# Nanobody edits against an Actinomycetes CPCC domain

A tryptophan, the first of an adjacent pair, marks the site considered here on a cysteine-rich CPCC domain-containing protein from Actinomycetes. All structures and effects on binding are computed predictions, not measurements.

Target sequence: MNSTIKFPCPCCGYVVHDDVGSYMICPVCWWEDDLIQLRWPTLRGGANKPSLVEVRKNYRSSGAYGSDPRIVSLTSSYEKIEEKEEGFRAVDVEKDNFEAEYDQLDPWPEDRSTLYWWRSTFWRL

Starting nanobody (VHH): QVQLVESGGGLVQAGGSLRLSCAASGYTGGIRLMGWFRQAPGKEREGVAAMFSGSDIILYADSVKGRFTISRDKGKNTVYLQMDSLKPEDTATYYCAALVHPSDSGRGLQWGQGTQVTVSS

This is the structural model for those sequences.
Amino acid sequence: MNSTIKFPCPCCGYVVHDDVGSYMICPVCWWEDDLIQLRWPTLRGGANKPSLVEVRKNYRSSGAYGSDPRIVSLTSSYEKIEEKEEGFRAVDVEKDNFEAEYDQLDPWPEDRSTLYWWRSTFWRL
Amino acid sequence: QVQLVESGGGLVQAGGSLRLSCAASGYTGGIRLMGWFRQAPGKEREGVAAMFSGSDIILYADSVKGRFTISRDKGKNTVYLQMDSLKPEDTATYYCAALVHPSDSGRGLQWGQGTQVTVSS
């Protein structure tokens, strides 16, 4: 039995990462899993030049937007193996009570998975 | 810049086996994925197999599942492609690729020069 806990990509929702803010590239949508851009989803210029909000908007309209077409066949096989987390949805910057982009005064949550805005455990309910 | 060196290509009879190797050198601290792609004459380059750093996810093209196995040396930036039960349709130039750092609008993949695999019937 695999005891390793997996975590979702915040851009596409597929459960692919070994940690929250793993800084690994999602094999589905190519978003680099940057904890800073998860906490501040409007922030540009982190590990990814666009913000999470920008990339997620494009992903929704085009599916695997930003995927490298030279690995498309591998991406489709991957999607067959892994599943999107139940309840995943696009970030809603007006509803989801994110901090202002430059507001860095609060401490990080001890449980970093509370940064996932679509979960009932979101740290800023 | 990462540099990629492939080896192990050659001529083999149908049903035979080959093992490809790809060693990454130069600046390797940012490699997120290593894998194999191939291009047959007159066709577009296609993905064959890949491994991502920081996870145990391994991907294969449907056409090679069960016949090809990708693997990696722990502690080294070297990946292997074990190719068994080779078919004439597997004839192609095989390219090692590494994803070092994604770009905004381009491809973040760095390519080796390729190694020829020819499977005779």
């Amino acid at each position: 039995m695999n005891s390793t806990i997996k975590f979702p990509c915040p851009c596409c929702g597929y459960v692919v990462h070994d940690d929250v803010g793993s800084y690994m590239i999602c094999p589905v949508c190519w978003w680099e899993d940057d904890l800073i851009q998860l906490r501040w989803p409007t922030l540009r210029g982190g590990a990814n030049k666009p913000s999470l909000v920008e990339v997620r908007k494009n992903y929704r309209s085009s599916g695997a937007y930003g995927s490298d077409p030279r690995i498309v066949s591998l991406t489709s096989s991957y999607e067959k193996i892994e599943e999107k987390e139940e309840g995943f949805r696009a970030v809603d910057v007006e509803k989801d009570n994110f901090e202002a982009e430059y507001d860095q005064l609060d401490p990080w949550p001890e449980d970093r998975s509370t940064l996932y805005w679509w979960r009932s455990t979101f740290w800023r309910l | 810049q990462v540099q990629l060196v492939e080896s192990g290509g050659g001529l083999v009879q149908a049903g035979g086996s080959l093992r490809l190797s790809c060693a990454a050198s130069g600046y390797t601290g940012g490699i997120r994925l290593m894998g194999w792609f191939r291009q047959a004459p007159g066709k577009e380059r296609e993905g064959v197999a890949a491994m991502f750093s920081g996870s145990d996810i391994i991907l294969y093209a449907d056409s090679v599942k069960g016949r090809f196995t990708i693997s990696r040396d722990k502690g080294k930036n070297t990946v292997y492609l074990q190719m068994d039960s080779l078919k004439p349709e597997d004839t192609a130039t095989y390219y090692c690729a590494a994803l070092v750092h994604p770009s905004d609008s381009g491809r973040g993949l760095q390519w080796g020069q390729g190694t020829q695999v020819t499977v005779s019937s």

Numbering runs sequentially along each chain, without an antibody scheme. The tryptophan, target W30, initially meets binder L99 in CDR3, while framework residues F37 and W111 lie against the target helix carrying R70. Each mutant is made from, and compared with, the best design so far, called the baseline.

## F52W and I57V

In CDR2, F52 and I57 both rest on target P27, and I57 also reaches target Y78. The F52W/I57V mutant's affinity probably sinks below the baseline's. No reliable binding pose emerges, so neither the larger ring nor the shorter side chain can be singled out. Both edits are dropped.

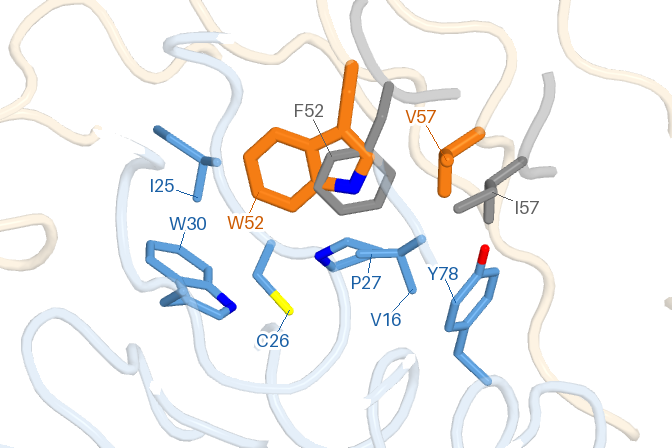
F52W and I57V near target P27, W30 and Y78, with old side chains gray, new ones orange and target residues blue. In every panel, a dashed line is a polar contact in that particular model; the text goes by what most predictions agree on, which may be fewer bonds.

## F52Y and L59T

F52 contacts target P27, and L59, also in CDR2, contacts target L74. If F52Y and L59T are introduced, binding is predicted to suffer. The mutant cannot be placed with confidence. Hydroxyl groups may be unwelcome on this nonpolar surface, though either edit could be responsible. Neither is kept.

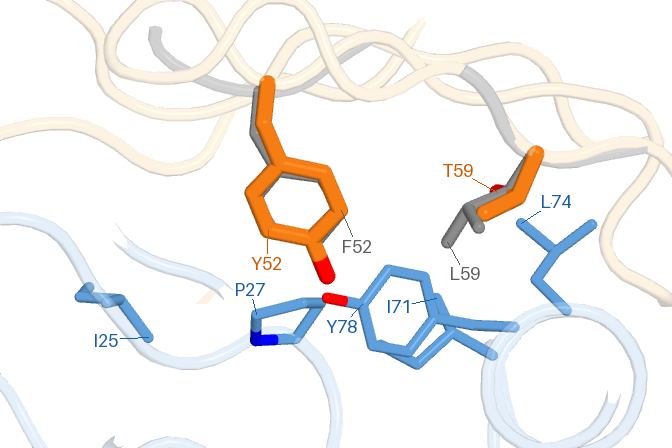
F52Y and L59T, overlaid on the earlier pose, near target P27 and L74.

## L33I and R107K

Neither L33 in CDR1 nor R107 in CDR3 touches the target consistently. Compared with the baseline, the binder carrying L33I and R107K shows a large gain in predicted affinity.

The pose shifts, and I33 settles against target I25 and W30. In the framework, the G47 backbone gains hydrogen bonds to target S73 and the R70 backbone, and A61 meets target S73. K107 makes no lasting contact, which suggests, without proving, that isoleucine's different branching improves the fit. Both edits enter the baseline.

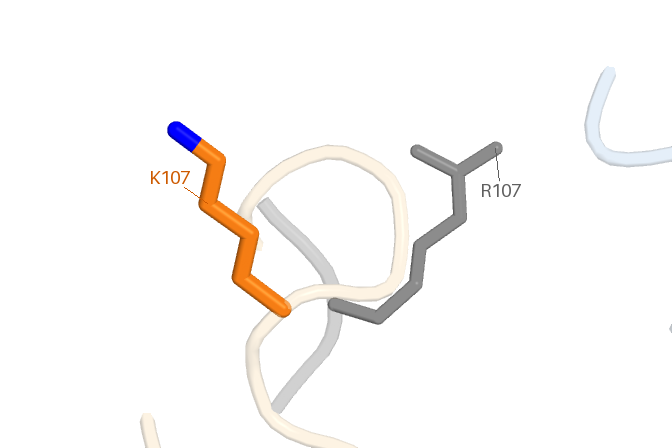
R107K, with the old binder overlaid on the new pose and no target residue close enough to draw.

## I57R and S103P

I57 rests on target P27, while S103 in CDR3 grazes target W30, N48, K49 and P50. The I57R/S103P mutant should bind less tightly than the baseline. R57 keeps its P27 contact and hydrogen-bonds to the target backbone at V16 and I25, while P103 brushes only K49. The cost of burying a charge or constraining CDR3 may outweigh the new bonds. Both edits are discarded.

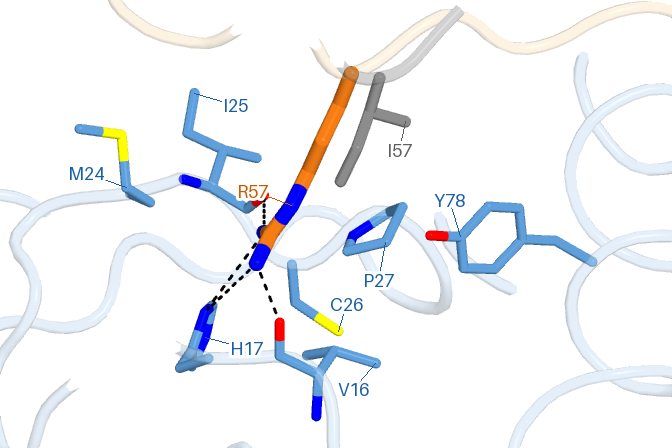
I57R near target V16, I25 and P27.

## P102L and S103F

In CDR3, P102 lies against target K49, which S103 also skims. The P102L/S103F mutant's affinity probably falls short of the baseline's. Neither new residue holds a contact, perhaps because the added bulk or the missing proline reshapes the loop. The baseline stands.

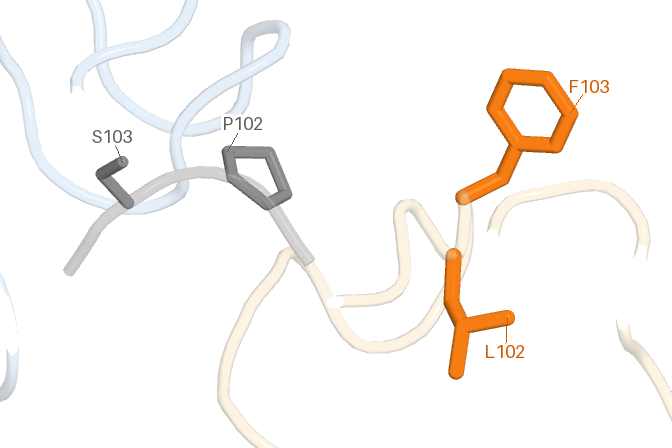
P102L and S103F, with the old binder overlaid on the new pose and no target residue within drawing range.

## H101R

H101 in CDR3 has no stable partner on the target. If H101R is introduced, binding is expected to improve. R101 forms a salt bridge with target E32 and lies against A47, while binder S103 gains hydrogen bonds to target N48 and the A47 backbone. Arginine's reach and positive charge plausibly anchor the loop at the glutamate. The edit is kept.

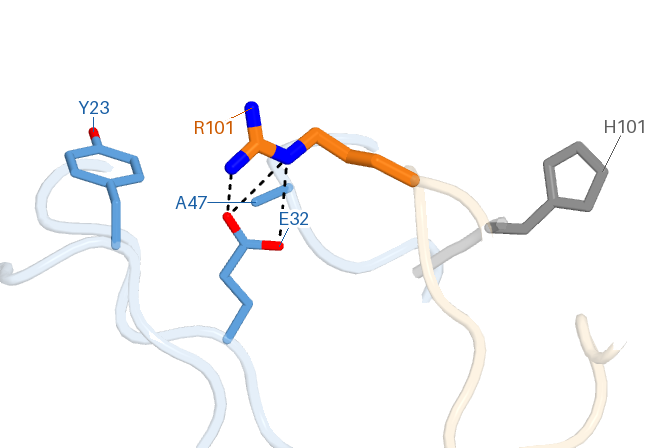
H101R near target Y23, E32 and A47.

## R32Y and A50F

R32 in CDR1 forms a salt bridge with target E32, hydrogen-bonds to the Y23 backbone and lies along I25. A50 in CDR2 just reaches target L74. Relative to the baseline, the binder carrying R32Y and A50F shows a large loss of computed affinity. It finds no dependable pose, which could reflect the lost arginine contacts, crowding by phenylalanine, or both. Neither edit is retained.

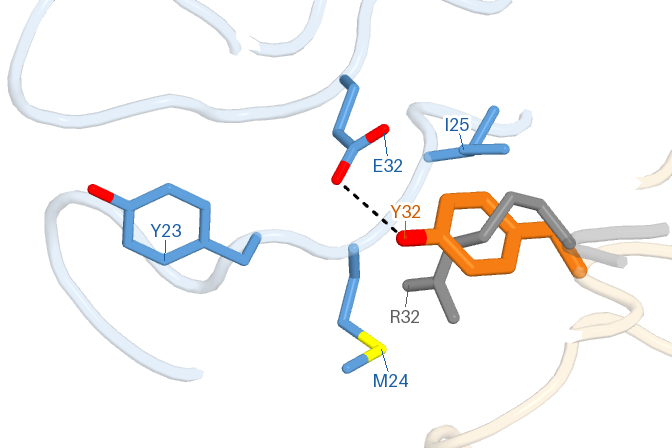
R32Y near target Y23, I25 and E32.

## L59Y

L59 now sits against the target's helical residues L74 and Y78. The L59Y mutant should bind far less tightly than the baseline. Its placement is uncertain, possibly because a rigid phenol ring is too large for the space leucine fills. Leucine stays.

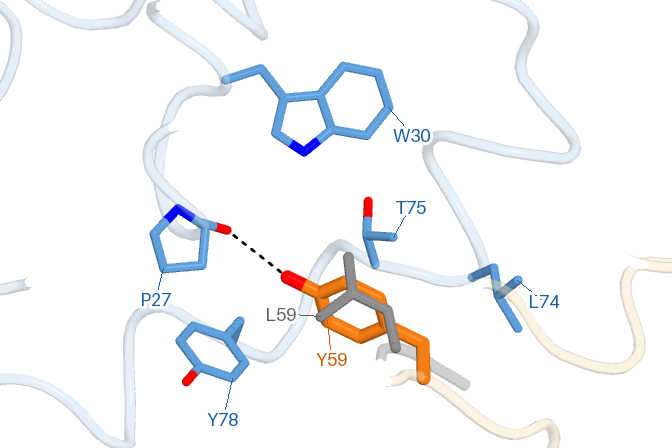
L59Y near target P27, L74 and Y78.

## L59M

L59M puts an unbranched side chain in place of the same leucine at target L74 and Y78. This mutant's affinity probably drops below the baseline's. M59 keeps both contacts and adds target P27, but binder A61, S103 and D104 lose interactions with target S73, N48 and P50, respectively. Methionine may fit locally while unsettling the wider interface, and it is not kept.

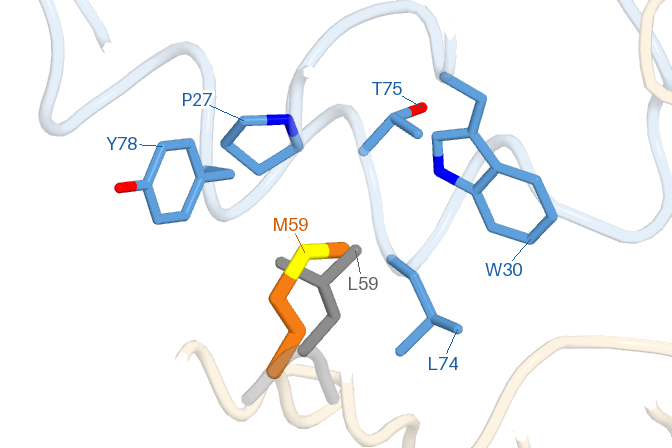
L59M near target P27, L74 and Y78.

## S105T

The backbone of S105 in CDR3 hydrogen-bonds to target Y65. With S105T, the predicted verdict for binding is essentially no change. T105 leans on target W30 instead, so the new packing may offset the lost bond. The baseline retains serine.

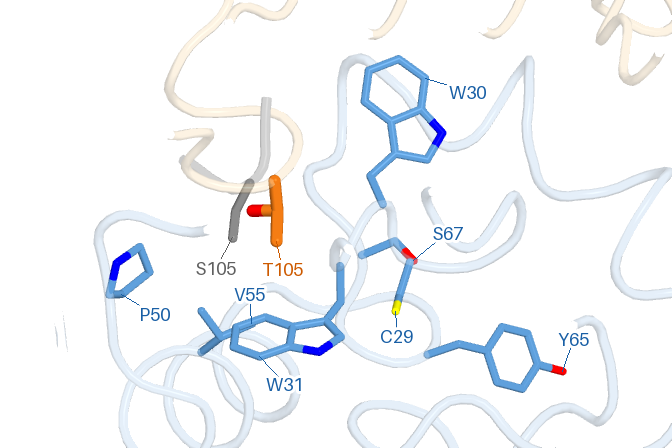
S105T near target C29, W30 and Y65.

## R32Y

Here R32Y alone replaces the arginine that engages target Y23, I25 and E32. Compared with the baseline, this binder shows a steep loss of predicted affinity. No trustworthy pose remains, so the edit is damaging even without A50F. A likely reason is that neutral tyrosine cannot replace the salt bridge. Arginine stays.

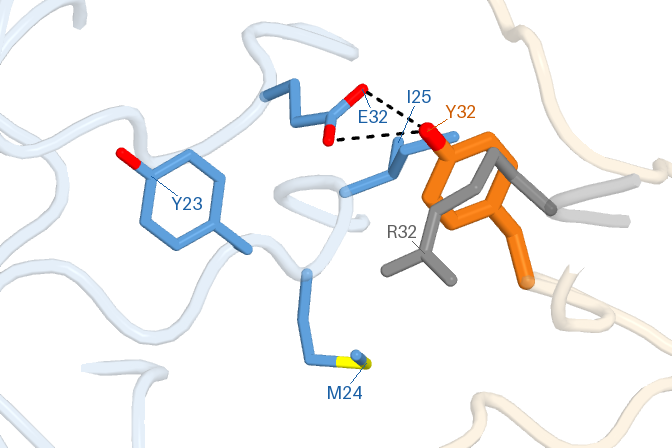
R32Y beside target Y23, M24, I25 and E32.

## L109V

L109 in CDR3 makes only glancing contact with target W30 and D68. The L109V mutant should bind much more weakly than the baseline. V109 has no persistent contact, and binder D104 loses its packing against target P50. These small changes do not explain so large an effect. The edit is dropped.

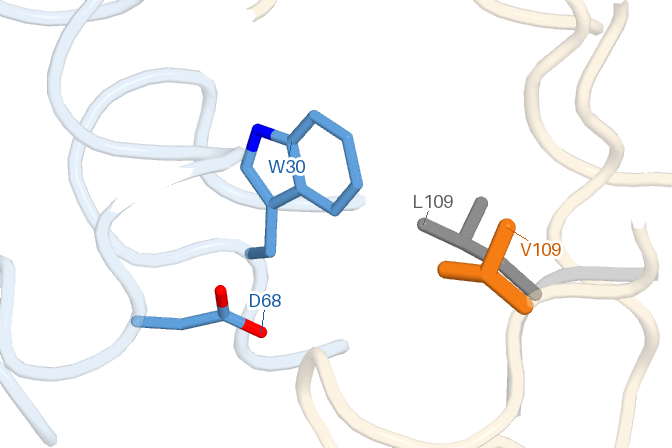
L109V near target W30 and D68.

## R101H and G106K

In CDR3, R101 pairs with target E32 and touches A47, while G106 skims target W30, D68 and R70. The R101H/G106K mutant's affinity probably sinks far below the baseline's. No convincing pose is found. Restoring histidine presumably forfeits the earlier gain, and lysine may crowd the loop, but their shares are unresolved. Neither edit is kept.

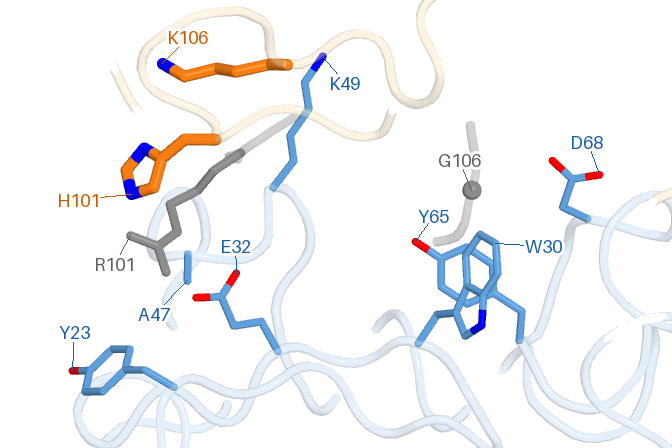
R101H and G106K, overlaid on the earlier pose, near target W30, E32, A47 and D68.

## G54N and S103R

G54 in CDR2 grazes target M24, and S103 hydrogen-bonds to target N48 and the backbones of A47 and K49. If G54N and S103R are introduced, the prediction is impaired binding.

N54 rests against target M24, but R103 merely brushes target G45. Binder R32 also loses its bond to target Y23, and D104 its contact with target P50. Arginine may be too bulky for serine's close approach, although its effect is not isolated. The baseline is unchanged.

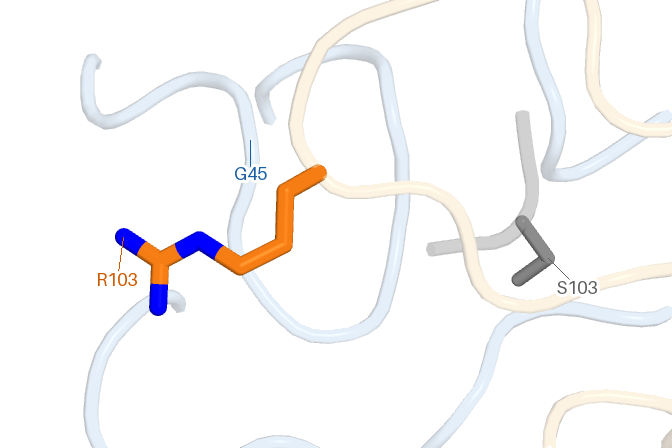
S103R near target G45, with the old binder overlaid on the new pose.

## F52W and S105R

F52 now contacts target I25, P27 and W30, and the S105 backbone bonds to target Y65. Against the baseline, the binder carrying F52W and S105R shows a gain in modelled affinity.

W52 preserves the packing and adds a hydrogen bond to the target I25 backbone. R105 bonds to the target C29 backbone and lies along W30 and V55, while binder L109 settles onto W30. Both new side chains combine packing surface with a hydrogen-bond donor, so either may contribute. The earlier predicted loss with F52W may therefore reflect I57V or the different baseline. Both edits are carried forward.

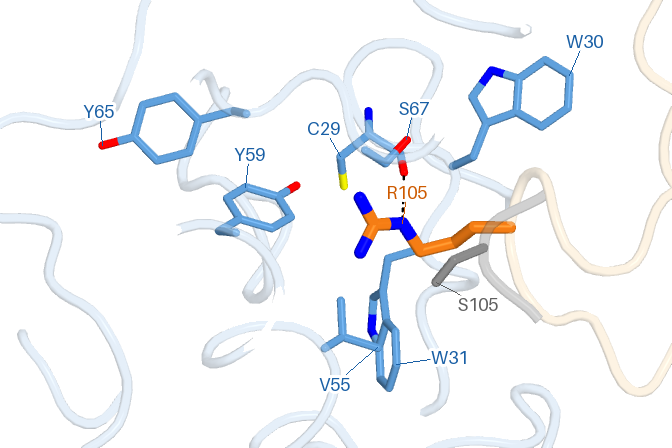
S105R near target C29, W30 and V55.

## L59N

L59 still lies against target L74 and Y78. The L59N mutant should bind far less tightly than the baseline. It has no well-defined pose, plausibly because a polar amide suits this hydrophobic patch poorly. Leucine is retained.

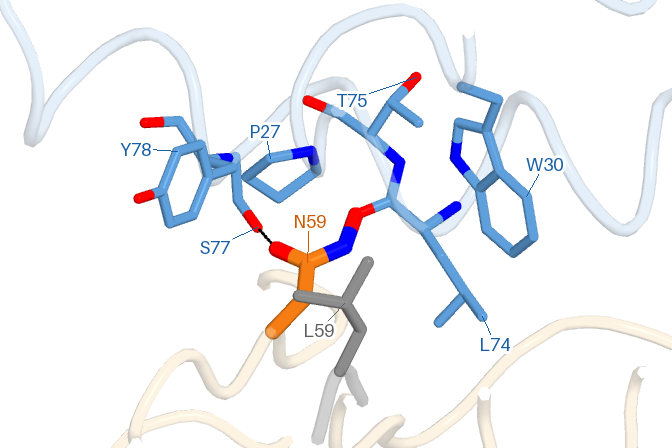
L59N near target P27, L74 and Y78.

## The resulting design and the target's preferences

The best design carries L33I, F52W, H101R, S105R and R107K. Its interface is modelled with confidence, and it is predicted to bind far better than the starting nanobody.

Final sequence: QVQLVESGGGLVQAGGSLRLSCAASGYTGGIRIMGWFRQAPGKEREGVAAMWSGSDIILYADSVKGRFTISRDKGKNTVYLQMDSLKPEDTATYYCAALVRPSDRGKGLQWGQGTQVTVSS

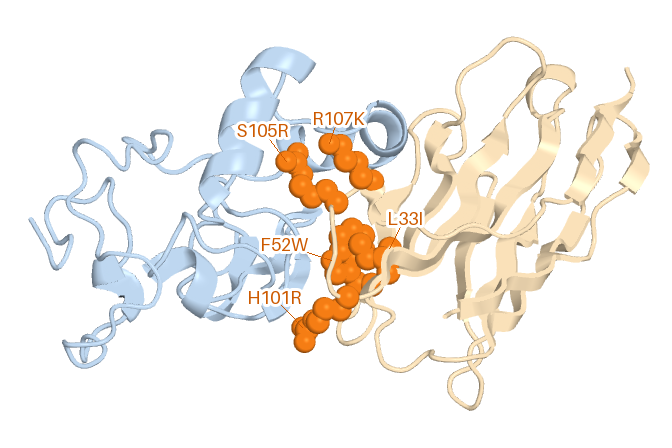
The whole final complex, with the target pale blue, the binder pale orange and side chains that differ from the start as orange spheres.

The predictions favor hydrophobic cover over target I25, P27 and W30, supplied by binder I33, W52, I57, L99 and L109. They also favor arginines at binder positions 32 and 101, both pairing with target E32. Donors that reach the target backbone, W52 and R105, help as a pair. Along the target helix, the framework engages R70, I71 and S73, while L74 and Y78 prefer leucine at binder position 59 to the aromatic, unbranched or polar alternatives tried.

The predictions argue against removing either arginine at target E32 or shortening binder L109. Less firmly, since the evidence comes from paired edits, they favor a small serine at binder position 103 over proline or a bulky side chain.